# Nanobody design against a Mesorhizobium DUF982 protein

The target was a DUF982 domain-containing protein from Mesorhizobium.

Target sequence: MENPRFDNVITVRTDPAGGSITLADIAACTSFLLREWPGKRGDKHRAALQACSDASSGRKSADSARRAFVQAAREAGILINQ

Starting nanobody, numbered sequentially rather than by an antibody scheme: EVQLVESGGGLVQPGGSLTLSCAASGSTIIFDVMAWYRQAPGKKRELVAGILSSGGTIYMDSVKGRFTISRDNAKNSVYLQMNSLRAEDTAVYYCAAHDFSDDPKDYWGQGTLVTVSS

Folding the sequences together gives this model.
Amino acid sequence: MENPRFDNVITVRTDPAGGSITLADIAACTSFLLREWPGKRGDKHRAALQACSDASSGRKSADSARRAFVQAAREAGILINQ
Amino acid sequence: EVQLVESGGGLVQPGGSLTLSCAASGSTIIFDVMAWYRQAPGKKRELVAGILSSGGTIYMDSVKGRFTISRDNAKNSVYLQMNSLRAEDTAVYYCAAHDFSDDPKDYWGQGTLVTVSS
Repeated sequence: MENPRFDNVITVRTDPAGGSITLADIAACTSFLLREWPGKRGDKHRAALQACSDASSGRKSADSARRAFVQAAREAGILINQ
Repeated sequence: EVQLVESGGGLVQPGGSLTLSCAASGSTIIFDVMAWYRQAPGKKRELVAGILSSGGTIYMDSVKGRFTISRDNAKNSVYLQMNSLRAEDTAVYYCAAHDFSDDPKDYWGQGTLVTVSS
């Protein structure tokens, strides 16, 4: 299973000063969840990591991981565009 | 206090193999994620592989099929088996432990150098 890519990129806020990043695939989302996540890592953060792992292994779709990431970004208040 | 200690780095020829090890001391908790990152000169530190407490694994695209991450919760340790090494794998490799509790913390090792050169 290769690194699944999204049909539509996700844009999230990276800092309060207005910085943002676009995330186009599972690997980018995973790196962001682990390294760059602002604030608390709640239940949806853990679920997004699991979904990224499942999609990477082919057990679930890339869209499933994308939606889980969007839910986590919404919970953290950093979602700009989906 | 939690300390992560990496070992197993070194010089290896292209096509060779290395096993990196990382032991966490100072805590008995099972971290939510243990991971290996790497940083080549002039580049940002990047995720190589991660392993969740559930056992799920994640790999960067360029290492899939060549690298295998594993963990031993009883020893609070994580391992990276690196096969079919290429010059582009040359970097300092860092072990990390990510704790997603109510007071989340990230822990980092000091790094171990892997050089792939003929």

All structures and shifts in binding described here were predicted by computation, not observed in experiments.

Round 1. The change p.Phe100Asp, in the binder's CDR3, ranked worse than the starting design. Phe100 had rested against target Arg41, His45 and Leu49 and made a backbone hydrogen bond to target Arg46. With aspartate there, the complex could not be modelled reliably. A short, charged side chain was probably a poor substitute for a ring covering partly nonpolar surface. The starting design remained the parent sequence.

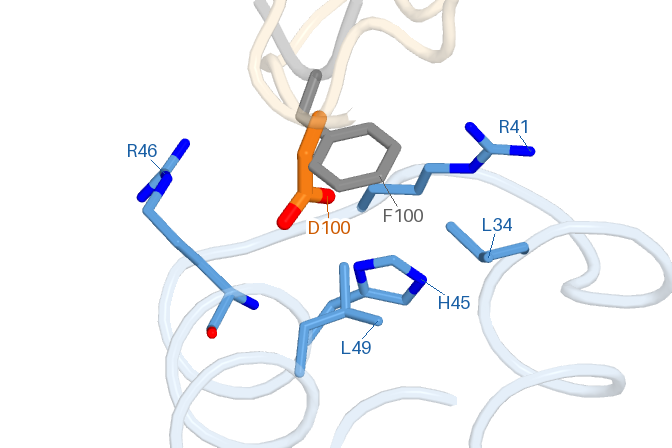
Close-up of p.Phe100Asp, with the old side chain in gray, the new one in orange and target Leu34, Arg41, His45, Arg46 and Leu49 in blue. Dashes in these pictures mark polar contacts in a single prediction; some don't hold up in repeat predictions, and the text doesn't count them.

Round 2. With p.Ser54Asp in CDR2, predicted binding was essentially unchanged. The serine had hydrogen-bonded to target Gln50, which the aspartate only grazed. Elsewhere, binder Asp61 gained contact with target Glu2, and binder Phe100 lost its backbone bond to target Arg46. The bond to Gln50 seemed dispensable, but the change was not kept.

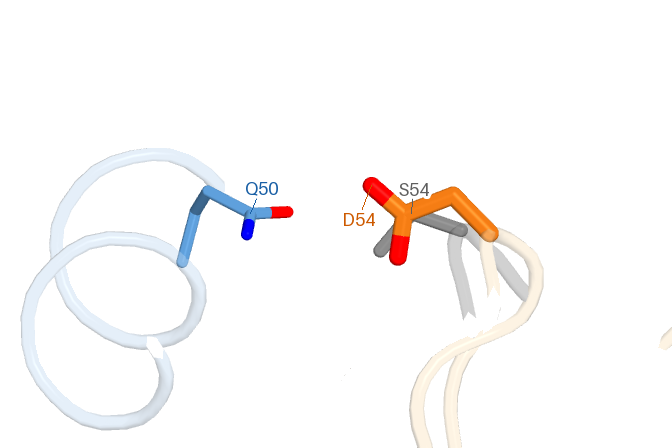
The change p.Ser54Asp beside target Gln50.

Round 3. Two CDR3 changes, p.His98Ile and p.Phe100Glu, together weakened predicted binding. In the parent sequence, His98 lay against target Leu34, and Phe100 against target Arg41, His45 and Leu49. The variant had no dependable placement on the target. Removing both rings may have uncovered this patch, although the round could not apportion the loss between them.

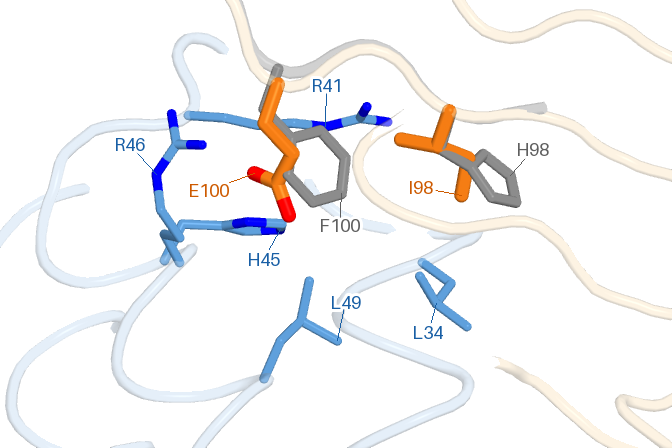
The changes p.His98Ile and p.Phe100Glu with target Leu34, Arg41, His45, Arg46 and Leu49.

Round 4. The CDR3 change p.Asp106Glu ranked better. Aspartate had formed a salt bridge with target Arg41, whereas glutamate, one methylene longer, paired with target Arg35. Binder His98 also gained a hydrogen bond to the backbone of target Leu34, and binder Ile58 reached target Cys52. As the charge was the same, the benefit probably came from reach, which may have let the binder seat more closely. This variant became the parent sequence.

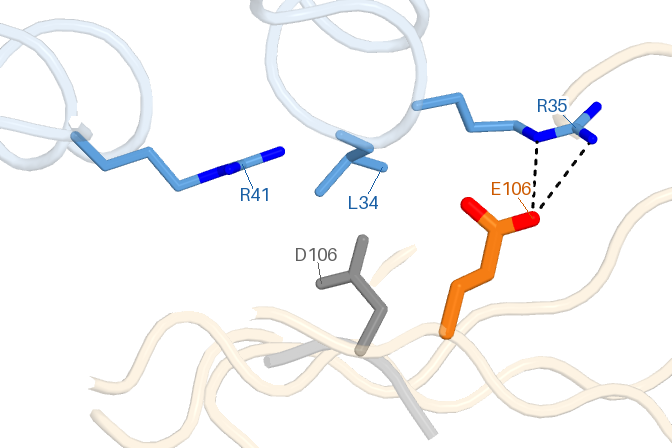
The change p.Asp106Glu near target Leu34, Arg35 and Arg41.

Round 5. Introducing p.Thr28Ile into CDR1 left the ranking about where it was. Neither threonine nor isoleucine made lasting contact with the target, so the added hydrophobic surface apparently had nothing to bury itself against. Thr28 was retained.

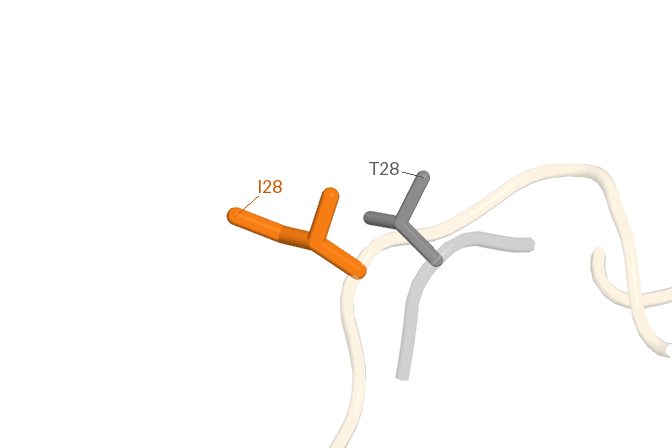
The change p.Thr28Ile, with no target residue near enough to be drawn.

Round 6. Predicted binding was weaker when p.Thr57Ser in CDR2 was combined with p.Glu106Asp in CDR3. Serine preserved the backbone hydrogen bond from position 57 to target Ser53. Asp106 moved the salt bridge from target Arg35 back to Arg41, while binder His98 lost its bond to the target Leu34 backbone and binder Pro104 lost contact with target Arg41. Undoing round 4 was the likelier cause, though a cost from the serine could not be excluded. Neither change was kept.

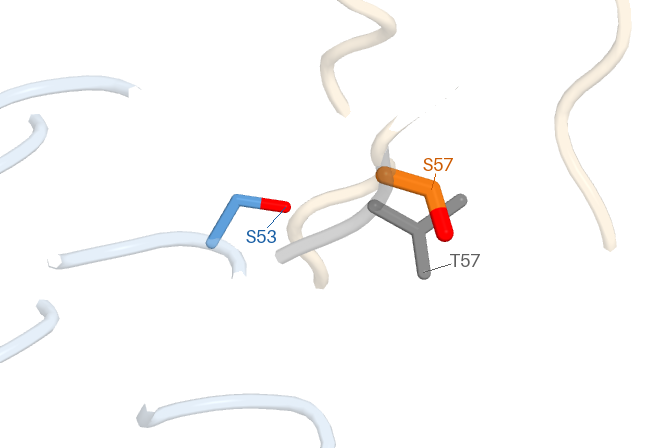
The change p.Thr57Ser beside target Ser53.

Round 7. Made on its own, p.His98Ile ranked far worse than the parent sequence. The histidine had both touched target Leu34 and hydrogen-bonded to its backbone, and no trustworthy bound arrangement emerged for the variant. Isoleucine cannot form a side-chain hydrogen bond and branches close to the main chain. The result suggested that hydrophobicity alone was not enough at this CDR3 position.

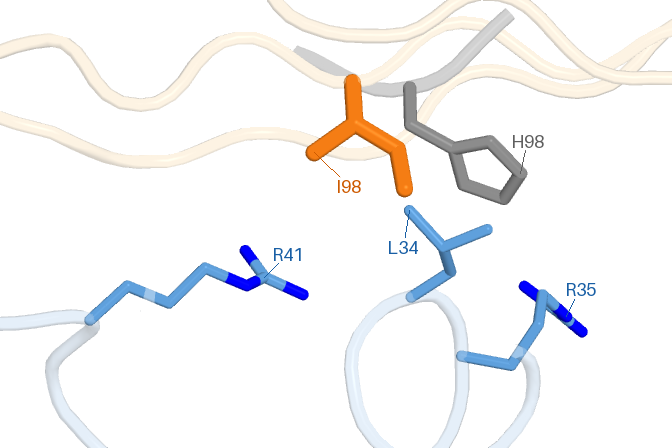
The change p.His98Ile with target Leu34, Arg35 and Arg41.

Round 8. The CDR2 change p.Ile58Asp made predicted binding much weaker. Isoleucine had nestled against target Thr30, Cys52 and Ser53, bridging two helical stretches. The aspartate variant could not be positioned with confidence. Burying a carboxylate among these uncharged residues would strip away its water without supplying a countercharge, which plausibly explained the drop. Ile58 stayed.

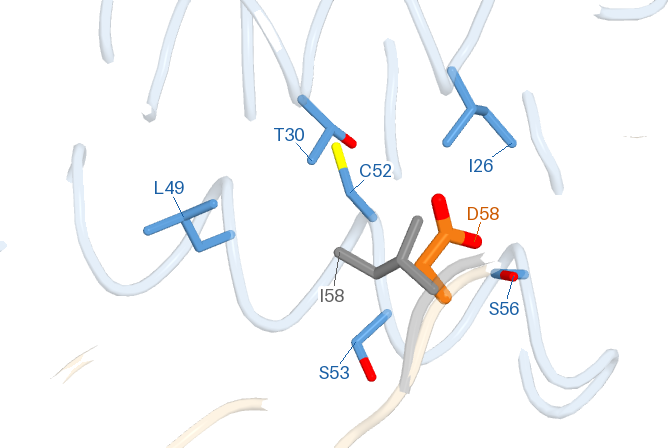
The p.Ile58Asp variant laid onto the earlier design's pose, with target Ile26, Thr30, Leu49, Cys52, Ser53 and Ser56.

Round 9. The variant carrying p.Phe100Trp ranked worse. Tryptophan met the same target residues as phenylalanine did in the parent sequence: Leu34, Arg41, His45 and Leu49. However, binder Ile58 lost contact with target Cys52, and binder Pro104 with target Arg41. The larger ring may have fitted only by nudging other parts of the binder away, and it was not adopted.

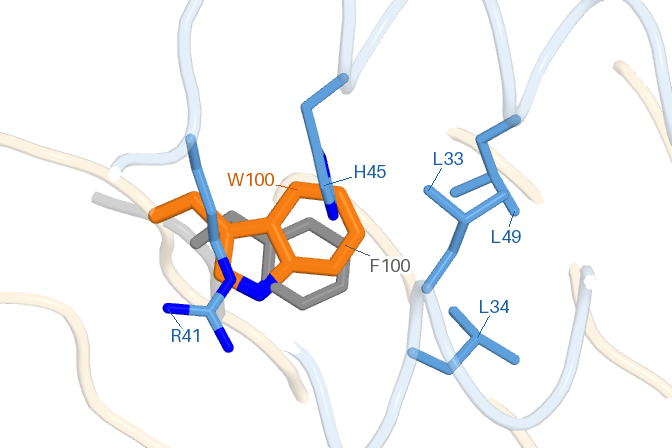
The change p.Phe100Trp among target Leu33, Leu34, Arg41, His45 and Leu49.

Round 10. At the same position, p.Phe100Tyr gave weaker predicted binding. Tyrosine kept the contacts with target Arg41, His45 and Leu49 and added Arg46, but no longer touched Leu34. Its hydroxyl, which needs water or a hydrogen-bond partner, may have shifted the ring off the nonpolar surface. The parent sequence was unchanged.

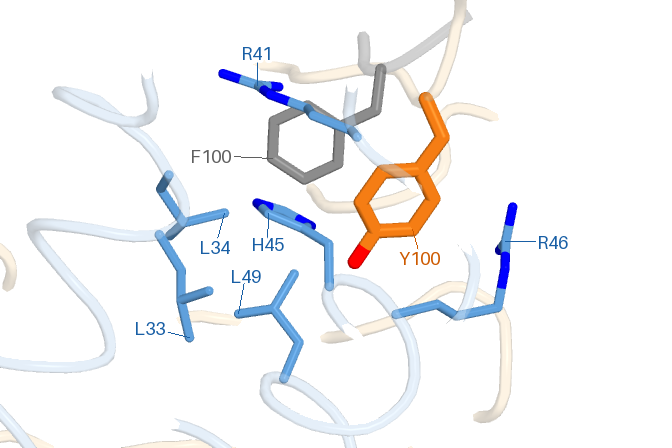
The change p.Phe100Tyr among target Leu33, Leu34, Arg41, His45, Arg46 and Leu49.

Round 11. Together, p.Gly56Tyr in CDR2 and p.Phe100Ile in CDR3 ranked far worse. Gly56 had only brushed target Ser53, while Phe100 had covered target Leu34, Arg41, His45 and Leu49. The modelled complex was too uncertain to yield new contacts. Tyrosine might have crowded the CDR2 turn, or isoleucine might have fitted the phenylalanine site badly, but the two effects could not be separated. Both changes were dropped.

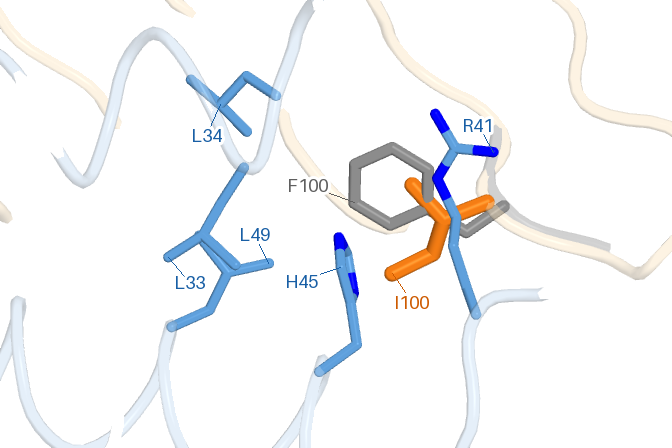
The change p.Phe100Ile, with the variant laid onto the earlier design's pose beside target Leu33, Leu34, Arg41, His45 and Leu49.

Round 12. With p.His98Phe in CDR3, predicted binding was stronger. Phenylalanine gave up the hydrogen bond to the backbone of target Leu34, but stayed against that residue and extended its contact to target Arg35. A flat, nonpolar ring can lie along both a leucine and the long side chain of an arginine, and this packing apparently outweighed the lost bond. The new parent sequence carried Phe98 and Glu106.

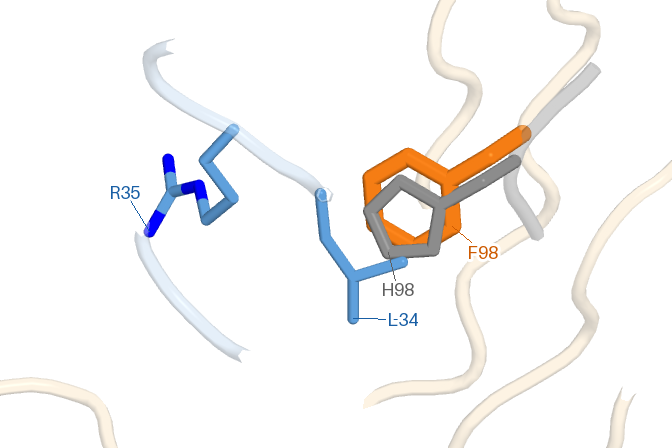
The change p.His98Phe beside target Leu34 and Arg35.

Round 13. The change p.Phe98Tyr ranked far worse. Where phenylalanine had touched target Leu34 and Arg35, tyrosine kept only Leu34, and binder Ile58 lost contact with target Ser56. The two side chains differ by a single hydroxyl, so the site probably lacked either room or a polar partner for that group. Phe98 was retained.

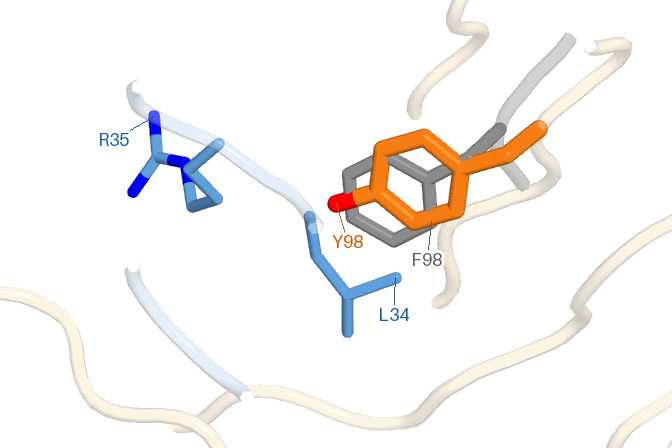
The change p.Phe98Tyr beside target Leu34 and Arg35.

Round 14. Combining p.Ile58Leu in CDR2 with p.Phe98Ile in CDR3 left predicted binding much weaker. Ile58 had sat against target Thr30, Ser53 and Ser56, and Phe98 against target Leu34 and Arg35. The variant settled into no reliable binding mode, although both replacements were hydrophobic. Isoleucine at 98 had already fared badly in round 7, so the leucine could not be judged from this pair. Neither was carried forward.

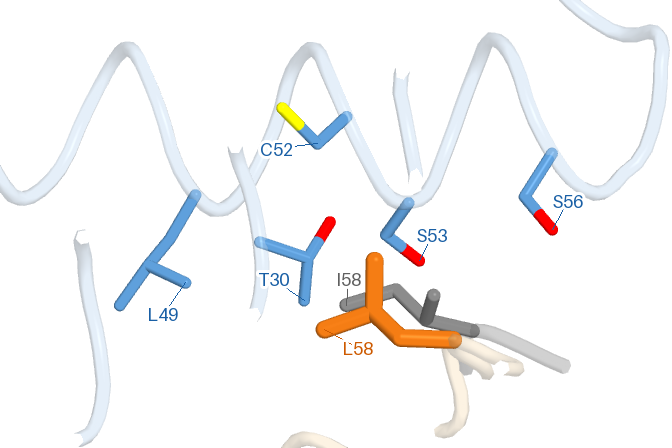
The change p.Ile58Leu with target Thr30, Leu49, Cys52, Ser53 and Ser56.

Round 15. The CDR3 pair p.Phe98Tyr and p.Ser101Asp ranked worse than the parent sequence. This time tyrosine touched both target Leu34 and Arg35, as phenylalanine had, and position 101 had no persistent target contact before or after. The contacts therefore did not explain the loss, although it agreed with a cost for the hydroxyl at 98. The pair was discarded.

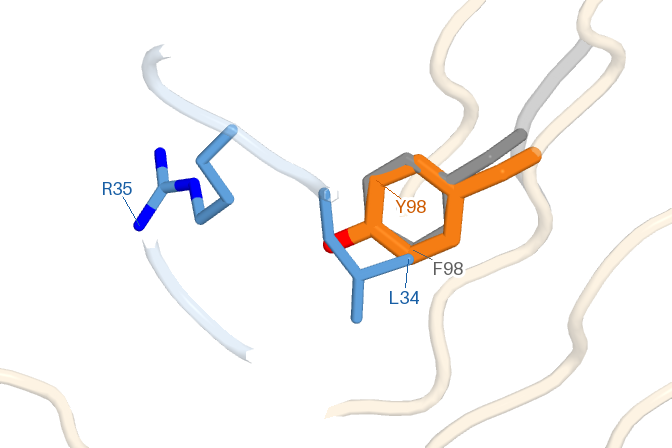
The change p.Phe98Tyr with target Leu34 and Arg35.

Round 16. In CDR2, p.Thr57Ser with p.Tyr59Glu ranked far worse. Ser57 maintained the backbone hydrogen bond to target Ser53. Tyr59 had made a backbone hydrogen bond to target Ser56, but Glu59 had no stable contact with the target. The tyrosine ring may have helped hold its own backbone in place for that bond. Because the serine was never tested alone, the loss could not be assigned firmly to position 59. The parent sequence stood.

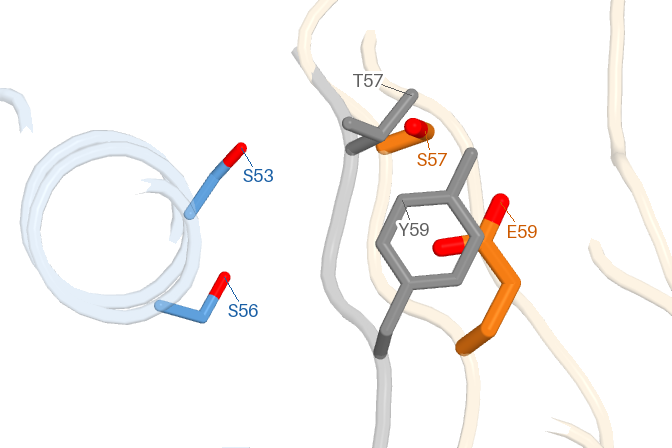
The changes p.Thr57Ser and p.Tyr59Glu beside target Ser53 and Ser56.

Round 17. After p.Leu52Tyr in CDR2, predicted binding was much weaker. Leucine had leaned on target Leu49 and Gln50, and the variant's position on the target was left unresolved. A longer, rigid ring may have been too bulky to lie against that helix. Leu52 was kept.

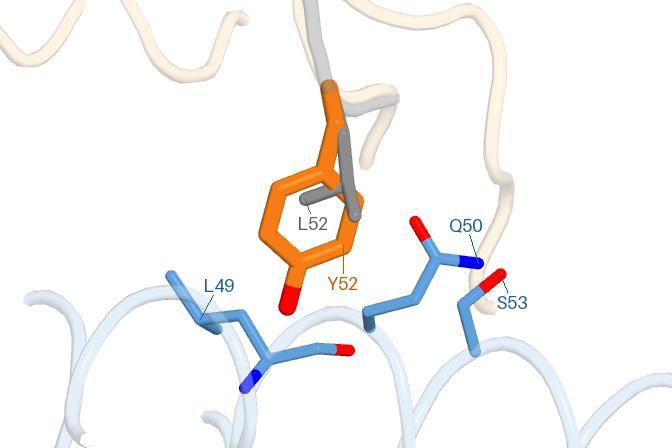
The p.Leu52Tyr variant laid onto the earlier design's pose, with target Leu49, Gln50 and Ser53.

Round 18. The combination of p.Ser54Asp in CDR2 and p.Phe100Leu in CDR3 ranked better. Asp54 made only glancing contact with target Gln50 in place of the serine's hydrogen bond. Leu100 touched target Arg41 but gave up the phenylalanine's contacts with His45 and Leu49. These reduced contacts did not account for the gain. The neutral result for p.Ser54Asp in round 2 hinted at a role for the leucine, but came from a different parent sequence, so the credit stayed with the pair. Both changes were kept.

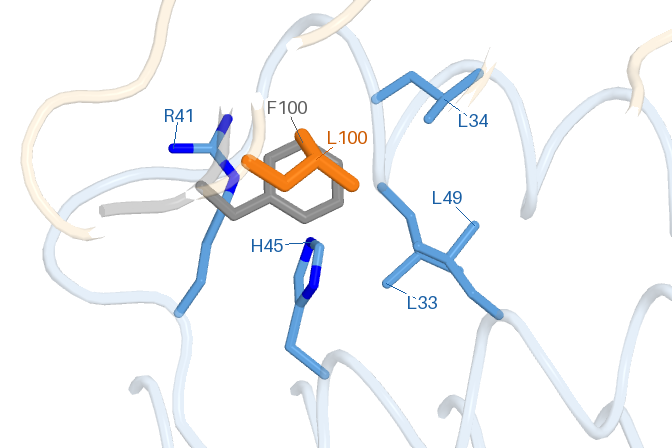
The change p.Phe100Leu with target Leu33, Leu34, Arg41, His45 and Leu49.

The round 18 variant, carrying p.Ser54Asp, p.His98Phe, p.Phe100Leu and p.Asp106Glu, was the best overall. It ranked far better than the starting nanobody, and its interface was predicted with confidence.

Final sequence: EVQLVESGGGLVQPGGSLTLSCAASGSTIIFDVMAWYRQAPGKKRELVAGILSDGGTIYMDSVKGRFTISRDNAKNSVYLQMNSLRAEDTAVYYCAAFDLSDDPKEYWGQGTLVTVSS

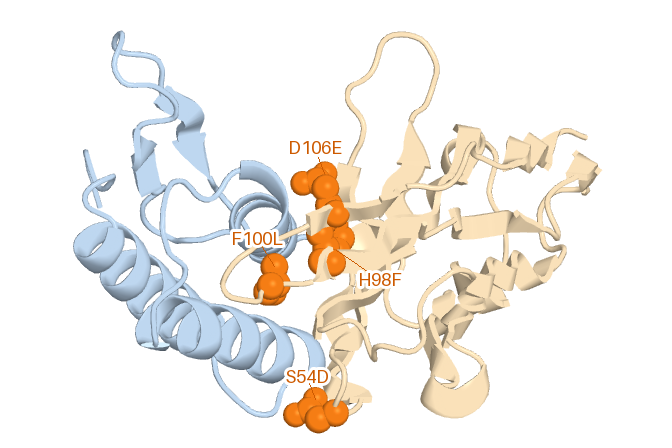
The whole final complex, with the target in pale blue, the binder in pale orange and the side chains that differ from the start as orange spheres.

Overall, the predictions favored a binder that enclosed target Leu34 and Arg35. Binder Phe98 lay against both, with Val33 on the leucine and the framework residues Tyr37 and Trp108 on the arginine. Position 106 did better with glutamate, which reached target Arg35, than with aspartate. Position 100, next to target Arg41, suited a nonpolar side chain of moderate size: phenylalanine, or leucine when accompanied by Asp54.

On the other side of the interface, the predictions favored keeping the core of CDR2. Binder Ile58 supplied a hydrophobic side chain for target Thr30, Cys52, Ser53 and Ser56, flanked by backbone hydrogen bonds from binder Thr57 and Tyr59. Binder positions 28 and 54 tolerated the single changes tried.

The binder changes to avoid, according to the predictions, were aspartate at 58 or 100, isoleucine or tyrosine at 98, tyrosine or tryptophan at 100, and tyrosine at 52. Glutamate at 59 or 100 was also suspect, though tested only in pairs. At these closely packed positions, shape and the placement of polar atoms appeared to matter more than added bulk.